# Side-chain swaps in a minibinder against an Imperialibacter PIN domain

The target was a PIN domain-containing protein from Imperialibacter.

Target sequence: MKIIVDTNIVFIGILNSSGNIGRLLIHSKAILEFYSSEYLFVEIESHFPKLLTLTNLGSDELSELIATVTSDITFLSDSFLSNSSLKSAYDIVKDIDADDLLFVAMASNVPDAKLWTGDKKLYGGLLKKGVSNVITTADLLTYLNKRSAE

Starting binder: SESEFEELLELIEELVEDLEEFAKDFESDEEEDEGNPEAMREDEKAFFKVLSFLLYRLGNLFKEIERILQ

Folding the sequences together gives this model.
């Protein structure tokens, strides 16, 4: 299953790497294919001082944690996103929640991919607009439990 | 190579045109709003997200030009 990972999912994985999201990112590579944008690292770097404070880690330790959390993610170049996908995503999310605009666009460009989100406002707003390629942490855990019961 | 350089210039020109078109669409979509003047509207946040990404893409094109010119 192809999964688009946004910035918030990565931040939660960094802040709580032993939680469900962290374990999914680090330990699910046999079943889940994680994709994200190279632009995600721009956002991580812009929040690096805040992450240092919240994790109470040294700079080298935080860099290692980020590498661990993101090690199984395939990062696609900025040229992967078409301008029409960006415009479509803008029109969809501008009255819902703009934070994930780029990852909404990315989910429309990666065939059979689902945007992984924990944002209830975004999830509900996308479903109301008929955008169904979204998935929650609970659904991912249910999918993995079903696969291990087989 | 010179053909690689010309392709990058074409991509930059296309990106500039896309930025202009996006800015026009944002201006035409704007309506009067009684919103909180201290809070950024969600459509303004969306606009700056797209703008930030397009500027990031432009920067990558300039880095590629610098690589070719070395």
């Amino acid at each position: 299953m192809k999964i688009i990972v946004d910035t918030n999912i990565v931040f939660i994985g960094i802040l709580n790497s032993s939680g469900n999201i962290g374990r999914l990112l680090i330990h699910s590579k046999a079943i889940l294919e994680f994709y994200s944008s190279e632009y995600l690292f721009v956002e991580i770097e812009s929040h690096f001082p805040k992450l240092l404070t919240l994790t109470n880690l040294g700079s080298d330790e935080l860099s290692e944690l980020i590498a661990t959390v993101t090690s199984d993610i395939t990062f696609l170049s900025d040229s992967f996103l078409s301008n029409s996908s960006l415009k479509s995503a803008y029109d969809i999310v501008k009255d819902i929640d703009a934070d994930d605009l780029l990852f909404v666009a990315m989910a429309s460009n990666v065939p059979d991919a689902k945007l992984w989100t924990g944002d209830k406002k975004l999830y509900g707003g996308l479903l109301k607009k008929g955008v169904s390629n979204v998935i929650t942490t609970a659904d991912l855990l249910t999918y993995l439990n079903k696969r291990s019961a087989e | 190579s010179e053909s690689e350089f010309e392709e990058l210039l074409e991509l930059i020109e296309e990106l500039v045109e896309d930025l202009e078109e996006f800015a026009k669409d944002f201006e035409s979509d704007e309506e009067e709003d009684e919103g909180n003047p201290e809070a950024m509207r969600e459509d303004e946040k969306a606009f700056f997200k797209v703008l930030s990404f397009l500027l990031y893409r432009l920067g990558n094109l300039f880095k590629e030009i610098e690589r070719i010119l070395q």

All structures and binding outcomes here were computed, and none was measured experimentally.

1. Swapping the binder's glutamate 42 to lysine was predicted to boost binding. The glutamate, in the second helix, had lain against the target's Lys94 and Ile96 and hydrogen-bonded to the Ala98 backbone, but sat near the like-charged Asp97. Lysine rested on the target's Asp95 instead, albeit near Lys121, and binder Lys45 gained a salt bridge to Asp97. Relief of acidic repulsion probably helped. This variant became the template, the best design so far and the basis for subsequent swaps.

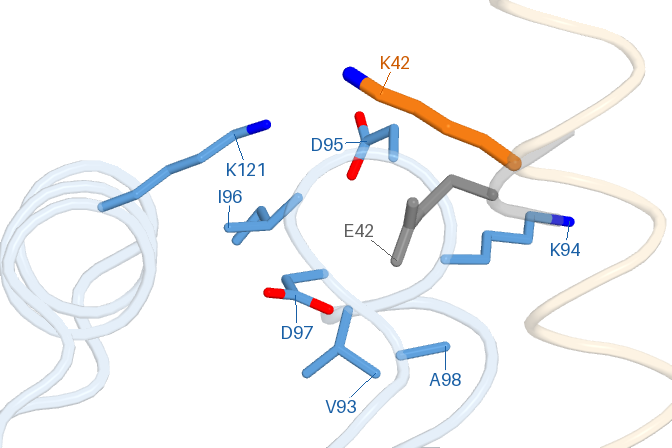
Glutamate 42 to lysine near target Asp95, Asp97 and Lys121, with the old side chain gray, the new one orange and target residues blue. Each close-up shows one of several predicted models, with close polar atoms joined by dashes; some don't hold up in repeat predictions, and the text doesn't count them.

2. Lysine 42 to aspartate, lysine 45 to arginine and arginine 57 to phenylalanine together made the modelled interface deteriorate sharply. No reliable placement emerged. Aspartate returned negative charge to an acidic region, while phenylalanine could not reproduce Arg57's bonds to the target's Asp78, Leu81 and Asn83. The individual effects were inseparable.

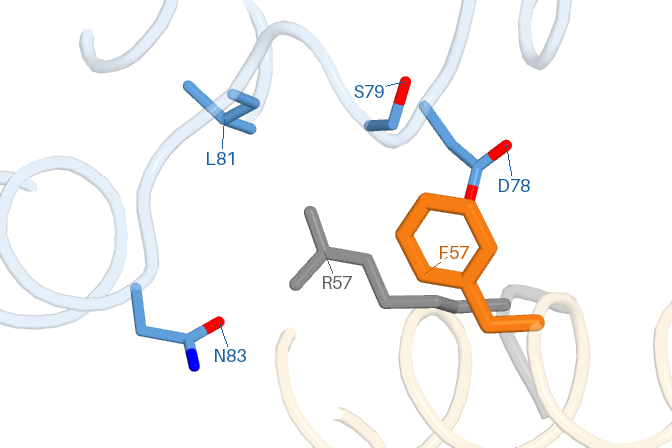
Arginine 57 to phenylalanine near target Asp78, Leu81 and Asn83, overlaid on the template's pose.

3. In the first helix, aspartate 18 to leucine with phenylalanine 22 to aspartate greatly diminished predicted binding. Asp18 had hydrogen-bonded to the target's Asn83, and Phe22 had covered its Leu86, Lys87 and Tyr90. The variant's position was uncertain, but a charge against that largely nonpolar patch was plausibly costly.

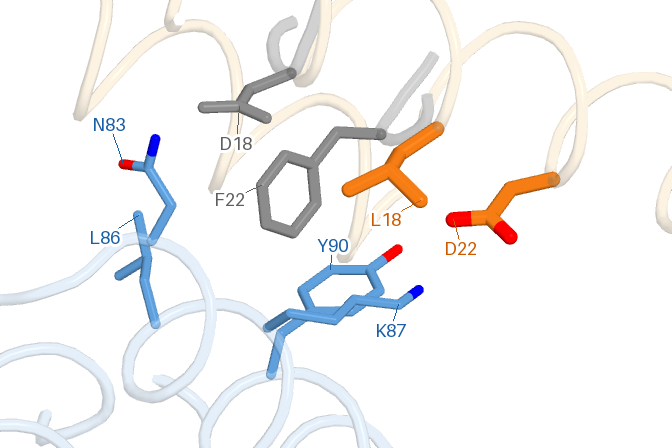
Phenylalanine 22 to aspartate and aspartate 18 to leucine near target Asn83 and Tyr90, overlaid on the template's pose.

4. With phenylalanine 22 to tyrosine alone, the modelled interface deteriorated severely. The swap added only a hydroxyl to the ring lying on the target's Leu86, Lys87 and Tyr90, yet no dependable pose remained. The contacts did not explain so large an effect in this template.

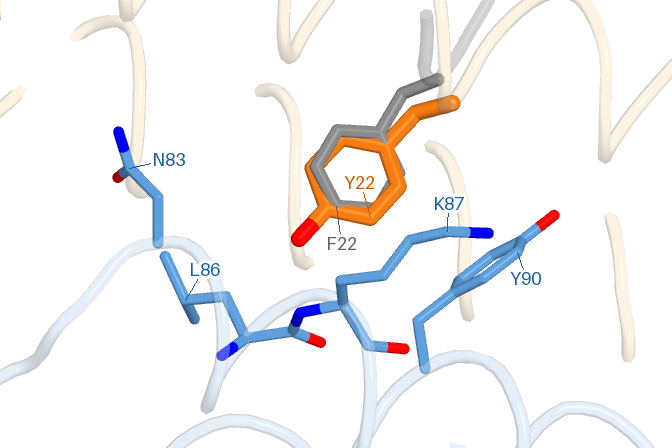
Phenylalanine 22 to tyrosine beside target Leu86, Lys87 and Tyr90.

5. Arginine 57 to phenylalanine, now by itself, was predicted to diminish binding greatly. Arginine had formed a salt bridge with the target's Asp78 and hydrogen bonds to Asn83 and the backbones of Asp78 and Leu81. A phenyl ring donates no such bonds, which probably explained the failure to dock convincingly.

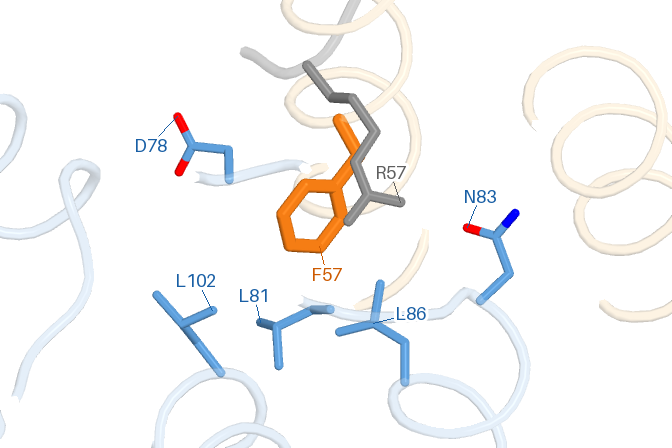
Arginine 57 to phenylalanine near target Asp78, Leu81 and Asn83.

6. Changing arginine 57 to aspartate also caused a steep deterioration of the modelled interface. No trustworthy arrangement was found. Aspartate is short, cannot donate to backbone carbonyls, and would face the target's Asp78 with a like charge.

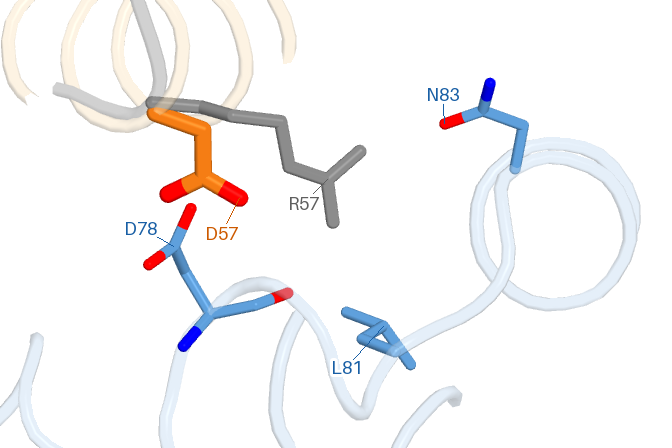
Arginine 57 to aspartate near target Asp78, Leu81 and Asn83, overlaid on the template's pose.

7. Phenylalanine 26 to histidine strongly diminished predicted binding. This first-helix ring had only grazed the target's Tyr90, too little to account for the unresolved pose. It may have supported the binder's own packing.

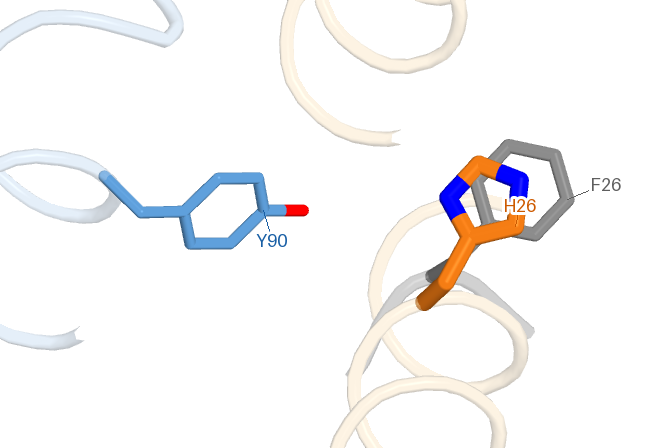
Phenylalanine 26 to histidine near target Tyr90.

8. When aspartate 33 to histidine, serine 52 to alanine and tyrosine 56 to leucine were combined, the modelled interface deteriorated drastically. Docking became uncertain. Asp33 had made no lasting contact and Ser52 merely brushed the target's Tyr39, whereas Tyr56 had rested on Tyr39, Val42 and Asp78. Losing that broad ring was the likeliest cause, though it was not isolated.

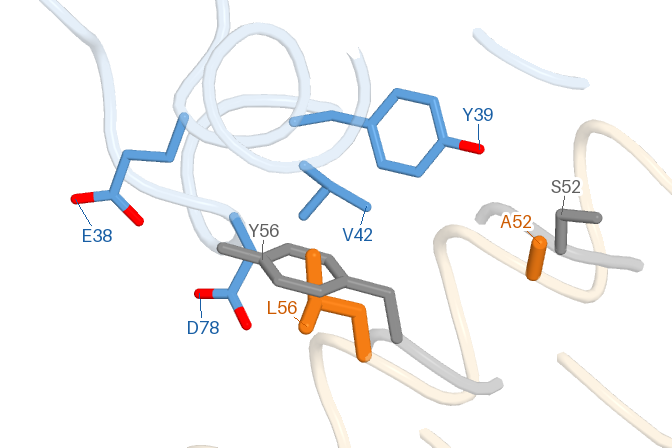
Tyrosine 56 to leucine and serine 52 to alanine near target Tyr39, Val42 and Asp78.

9. Swapping aspartate 25 to glycine was predicted to diminish binding substantially. Despite lying near the target's Asp91, the aspartate had formed a salt bridge with Lys87. Glycine removed that partner and may have loosened the first helix, leaving no secure placement.

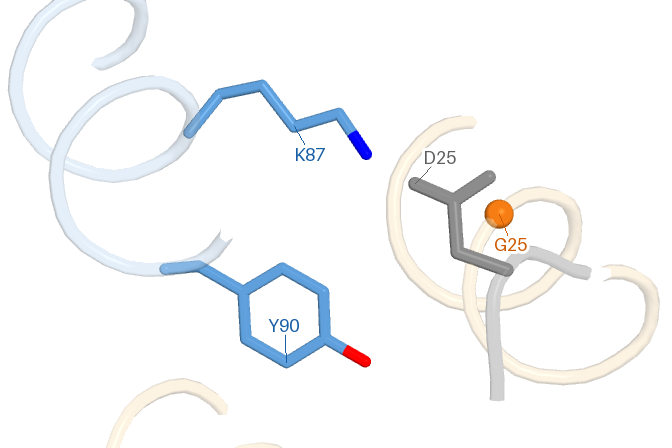
Aspartate 25 to glycine near target Lys87 and Tyr90.

10. Lysine 42 to arginine with alanine 46 to aspartate left the modelled interface far poorer. The pose was indeterminate. Arginine preserved the charge beside the target's Asp95, so suspicion fell mainly on position 46, where a small methyl group had nestled against the target's Tyr90 and Lys94 and a carboxylate might be awkward to bury.

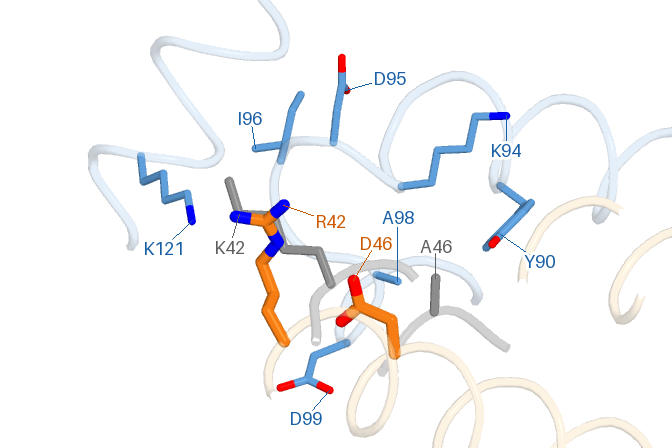
Alanine 46 to aspartate and lysine 42 to arginine near target Tyr90, Lys94 and Asp95.

11. The combination of aspartate 29 to asparagine, lysine 49 to leucine and leucine 54 to arginine sharply diminished predicted binding. It removed the charges that let Asp29 pair with the target's Lys94 and Lys49 with its Glu43, and put a charge where Leu54 had met the target's Leu86. Any of these could have prevented a reliable fit.

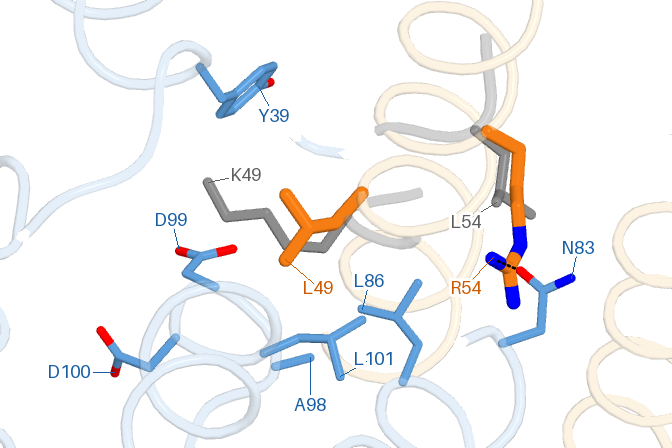
Lysine 49 to leucine and leucine 54 to arginine near target Leu86, Ala98 and Asp99.

12. After the swap of phenylalanine 22 to isoleucine, the modelled interface deteriorated. Its geometry was uncertain. Isoleucine remained nonpolar, but its branched shape presumably covered the target's Lys87 and Tyr90 less well than a flat ring.

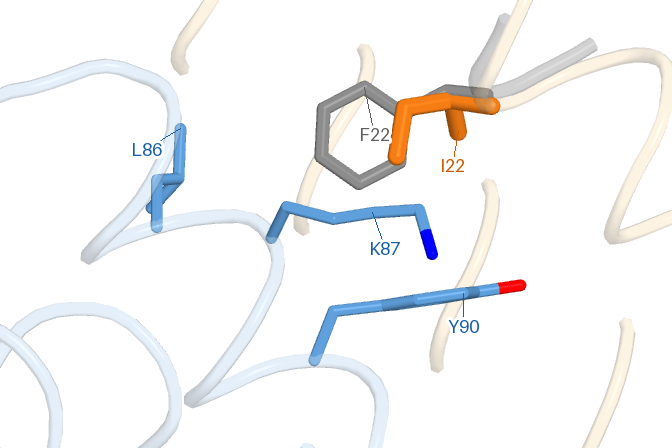
Phenylalanine 22 to isoleucine beside target Leu86, Lys87 and Tyr90.

13. Aspartate 18 to asparagine, alanine 46 to phenylalanine and phenylalanine 53 to methionine were jointly predicted to diminish binding greatly. No credible complex formed. Asparagine could in principle still bond to the target's Asn83, but a ring at 46 might crowd Tyr90 and Lys94. Methionine might also poorly fill the pocket Phe53 had occupied among the target's Tyr39, Asp78, Leu81, Leu86 and Leu102.

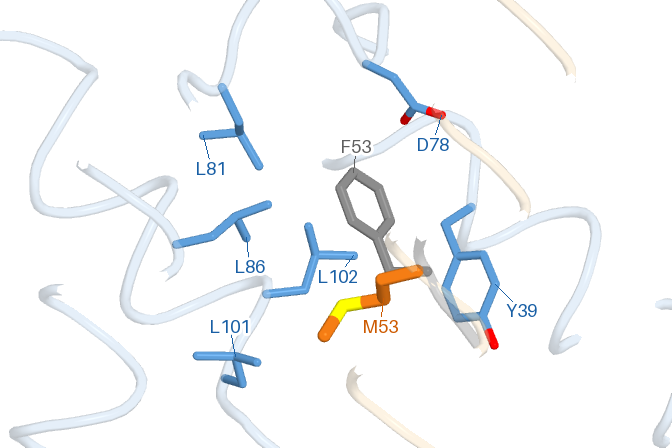
Phenylalanine 53 to methionine among target Tyr39, Leu81, Leu86 and Leu102.

14. Pairing phenylalanine 53 to methionine with tyrosine 56 to phenylalanine produced a severe deterioration in the modelled interface. The binder had no settled position. These residues, a helical turn apart, had both touched the target's Tyr39 and Asp78, and losing either the ring at 53 or the hydroxyl at 56 could have mattered.

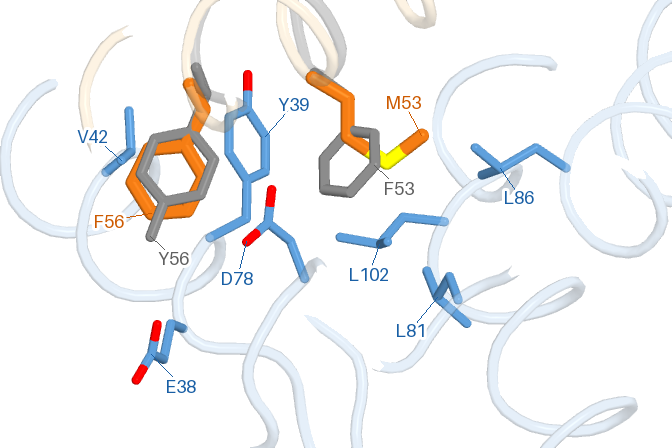
Phenylalanine 53 to methionine and tyrosine 56 to phenylalanine near target Tyr39, Val42 and Asp78.

15. Swapping aspartate 43 to histidine was predicted to boost binding greatly. The aspartate had held no persistent contact, whereas histidine lay against the target's Lys94 and hydrogen-bonded to Asp95. Replacing a negative charge with a hydrogen-bond donor probably suited this acidic stretch. Binder Val50 also shifted from the target's Leu101 to Leu86. This variant became the template.

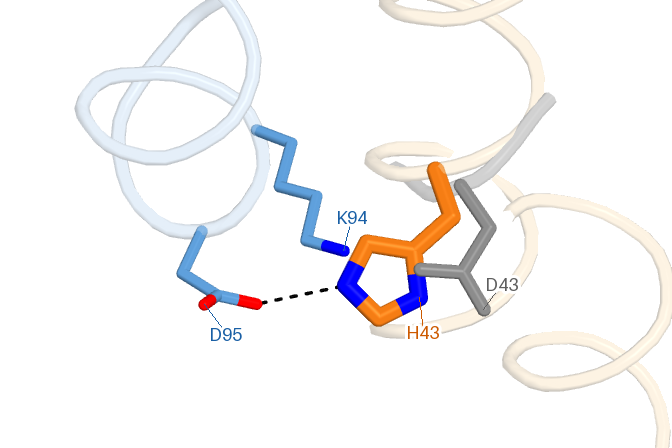
Aspartate 43 to histidine beside target Lys94 and Asp95.

16. With lysine 42 to serine and lysine 45 to asparagine, the modelled interface deteriorated. Lys42 had by now only skimmed the target, and serine gained a hydrogen bond to the target's Lys94 backbone. However, Asn45 lost the lysine's salt bridges to Asp97 and Asp99, and binder His43 no longer bonded to Asp95. The losses apparently outweighed the gain.

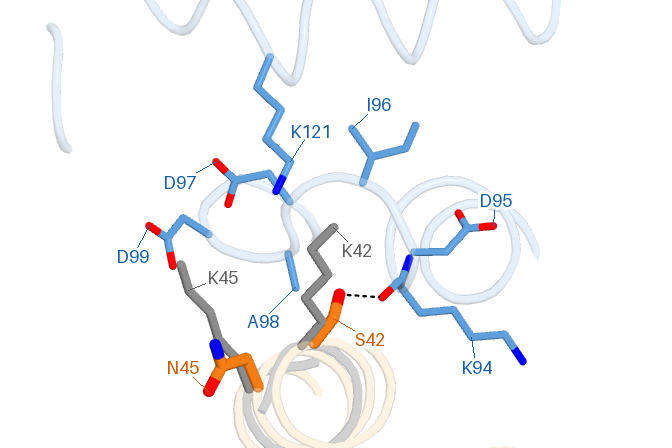
Lysine 42 to serine and lysine 45 to asparagine near target Lys94, Asp97 and Asp99.

17. Together, aspartate 18 to alanine, alanine 39 to methionine and phenylalanine 62 to lysine boosted predicted binding. Ala18 still touched the target's Asn83 without the old hydrogen bond, and binder Glu14 gained a backbone-mediated one to that residue. Met39 reached the target's Asp95, which alanine had not, while position 62 stayed out of contact. No single swap could be credited, and all passed into the template.

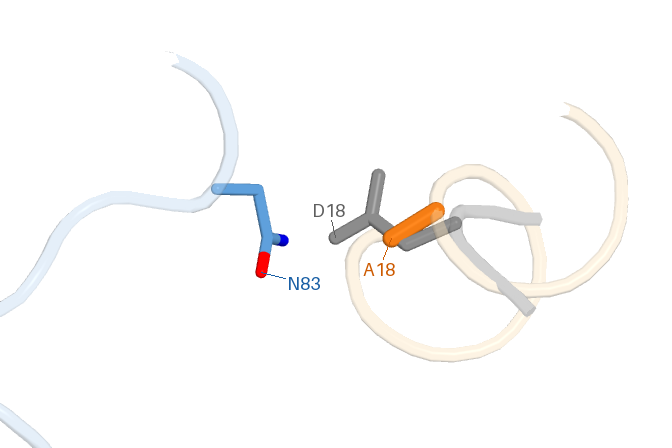
Aspartate 18 to alanine beside target Asn83.

18. Under leucine 15 to aspartate and phenylalanine 22 to tyrosine, the modelled interface improved. Leu15 had scarcely reached the target's Asn83, but Asp15 hydrogen-bonded to it as Glu14 and Ala18 withdrew. Tyr22 left the target's Leu86, stayed on Lys87 and Tyr90, and bonded to the Lys87 backbone. Binder Arg57 lost its salt bridge but kept its hydrogen bonds. Since tyrosine had fared badly in variant 4, its effect seemed to depend on Asp15 or the intervening swaps. Both changes entered the template.

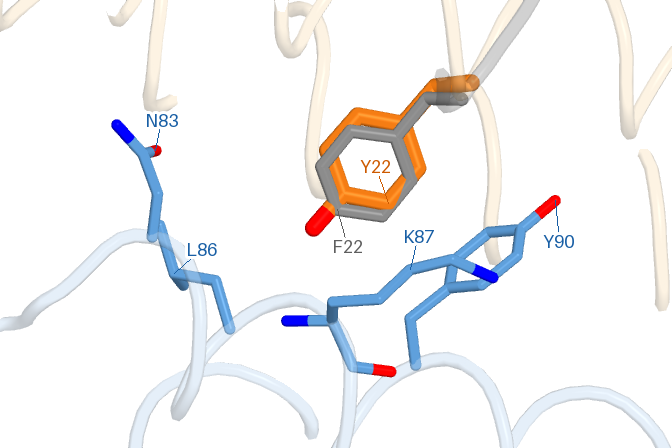
Phenylalanine 22 to tyrosine beside target Lys87 and Tyr90.

19. Arginine 57 to histidine was predicted to diminish binding severely. No well-defined pose survived. Histidine can donate hydrogen bonds, but probably lacked the reach to engage the target's Asp78, Leu81 and Asn83 together.

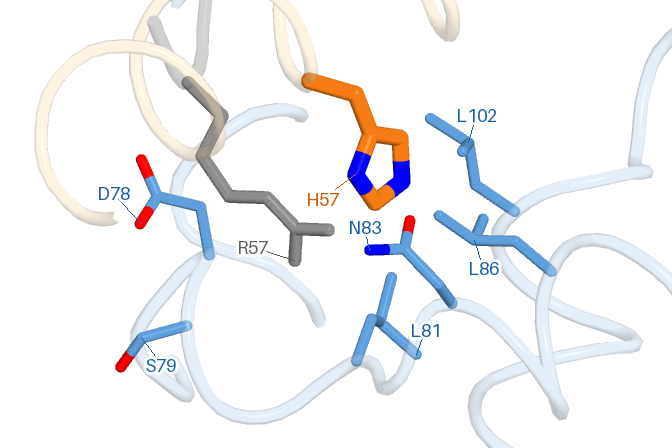
Arginine 57 to histidine near target Asp78, Leu81 and Asn83, overlaid on the template's pose.

Variant 18 was the best overall, carrying Asp15, Ala18, Tyr22, Met39, Lys42, His43 and Lys62. Its interface was modelled with confidence and was far better than that of the starting binder.

Final binder: SESEFEELLELIEEDVEALEEYAKDFESDEEEDEGNPEMMRKHEKAFFKVLSFLLYRLGNLKKEIERILQ

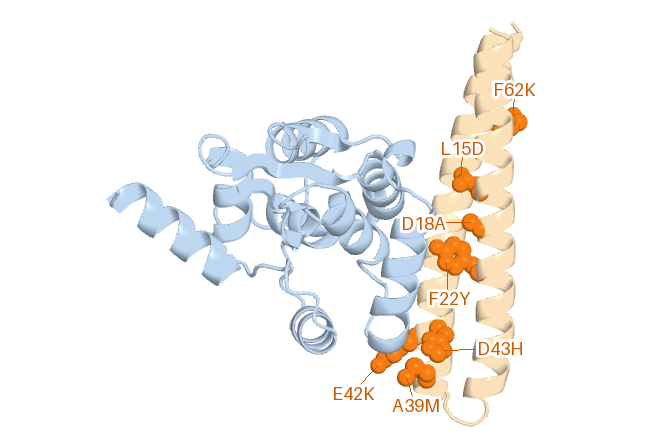
The final complex, with the target pale blue, the binder pale orange and side chains differing from the start as orange spheres.

The predictions favored a binder whose second helix placed Phe53 among the target's Tyr39 and leucines, Tyr56 against Tyr39 and Val42, and a small Ala46 against Tyr90, although these positions were changed only in combinations. Arginine at 57, bonding to the target's Asp78, Leu81 and Asn83, outperformed every replacement tried. Along the target's acidic stretch from Asp95 to Asp99, the models preferred lysines at 42, 45 and 49 and histidine at 43.

On the first helix, they favored an aromatic ring at 22, with tyrosine succeeding only in the later context, retention of Phe26, a hydrogen-bond partner for the target's Asn83, and aspartates at 25 and 29 opposite its Lys87 and Lys94. They argued against acids at 42 and 43, glycine at 25, shorter residues at 57 and, more tentatively, bulk at 46 or charge on the nonpolar contacts.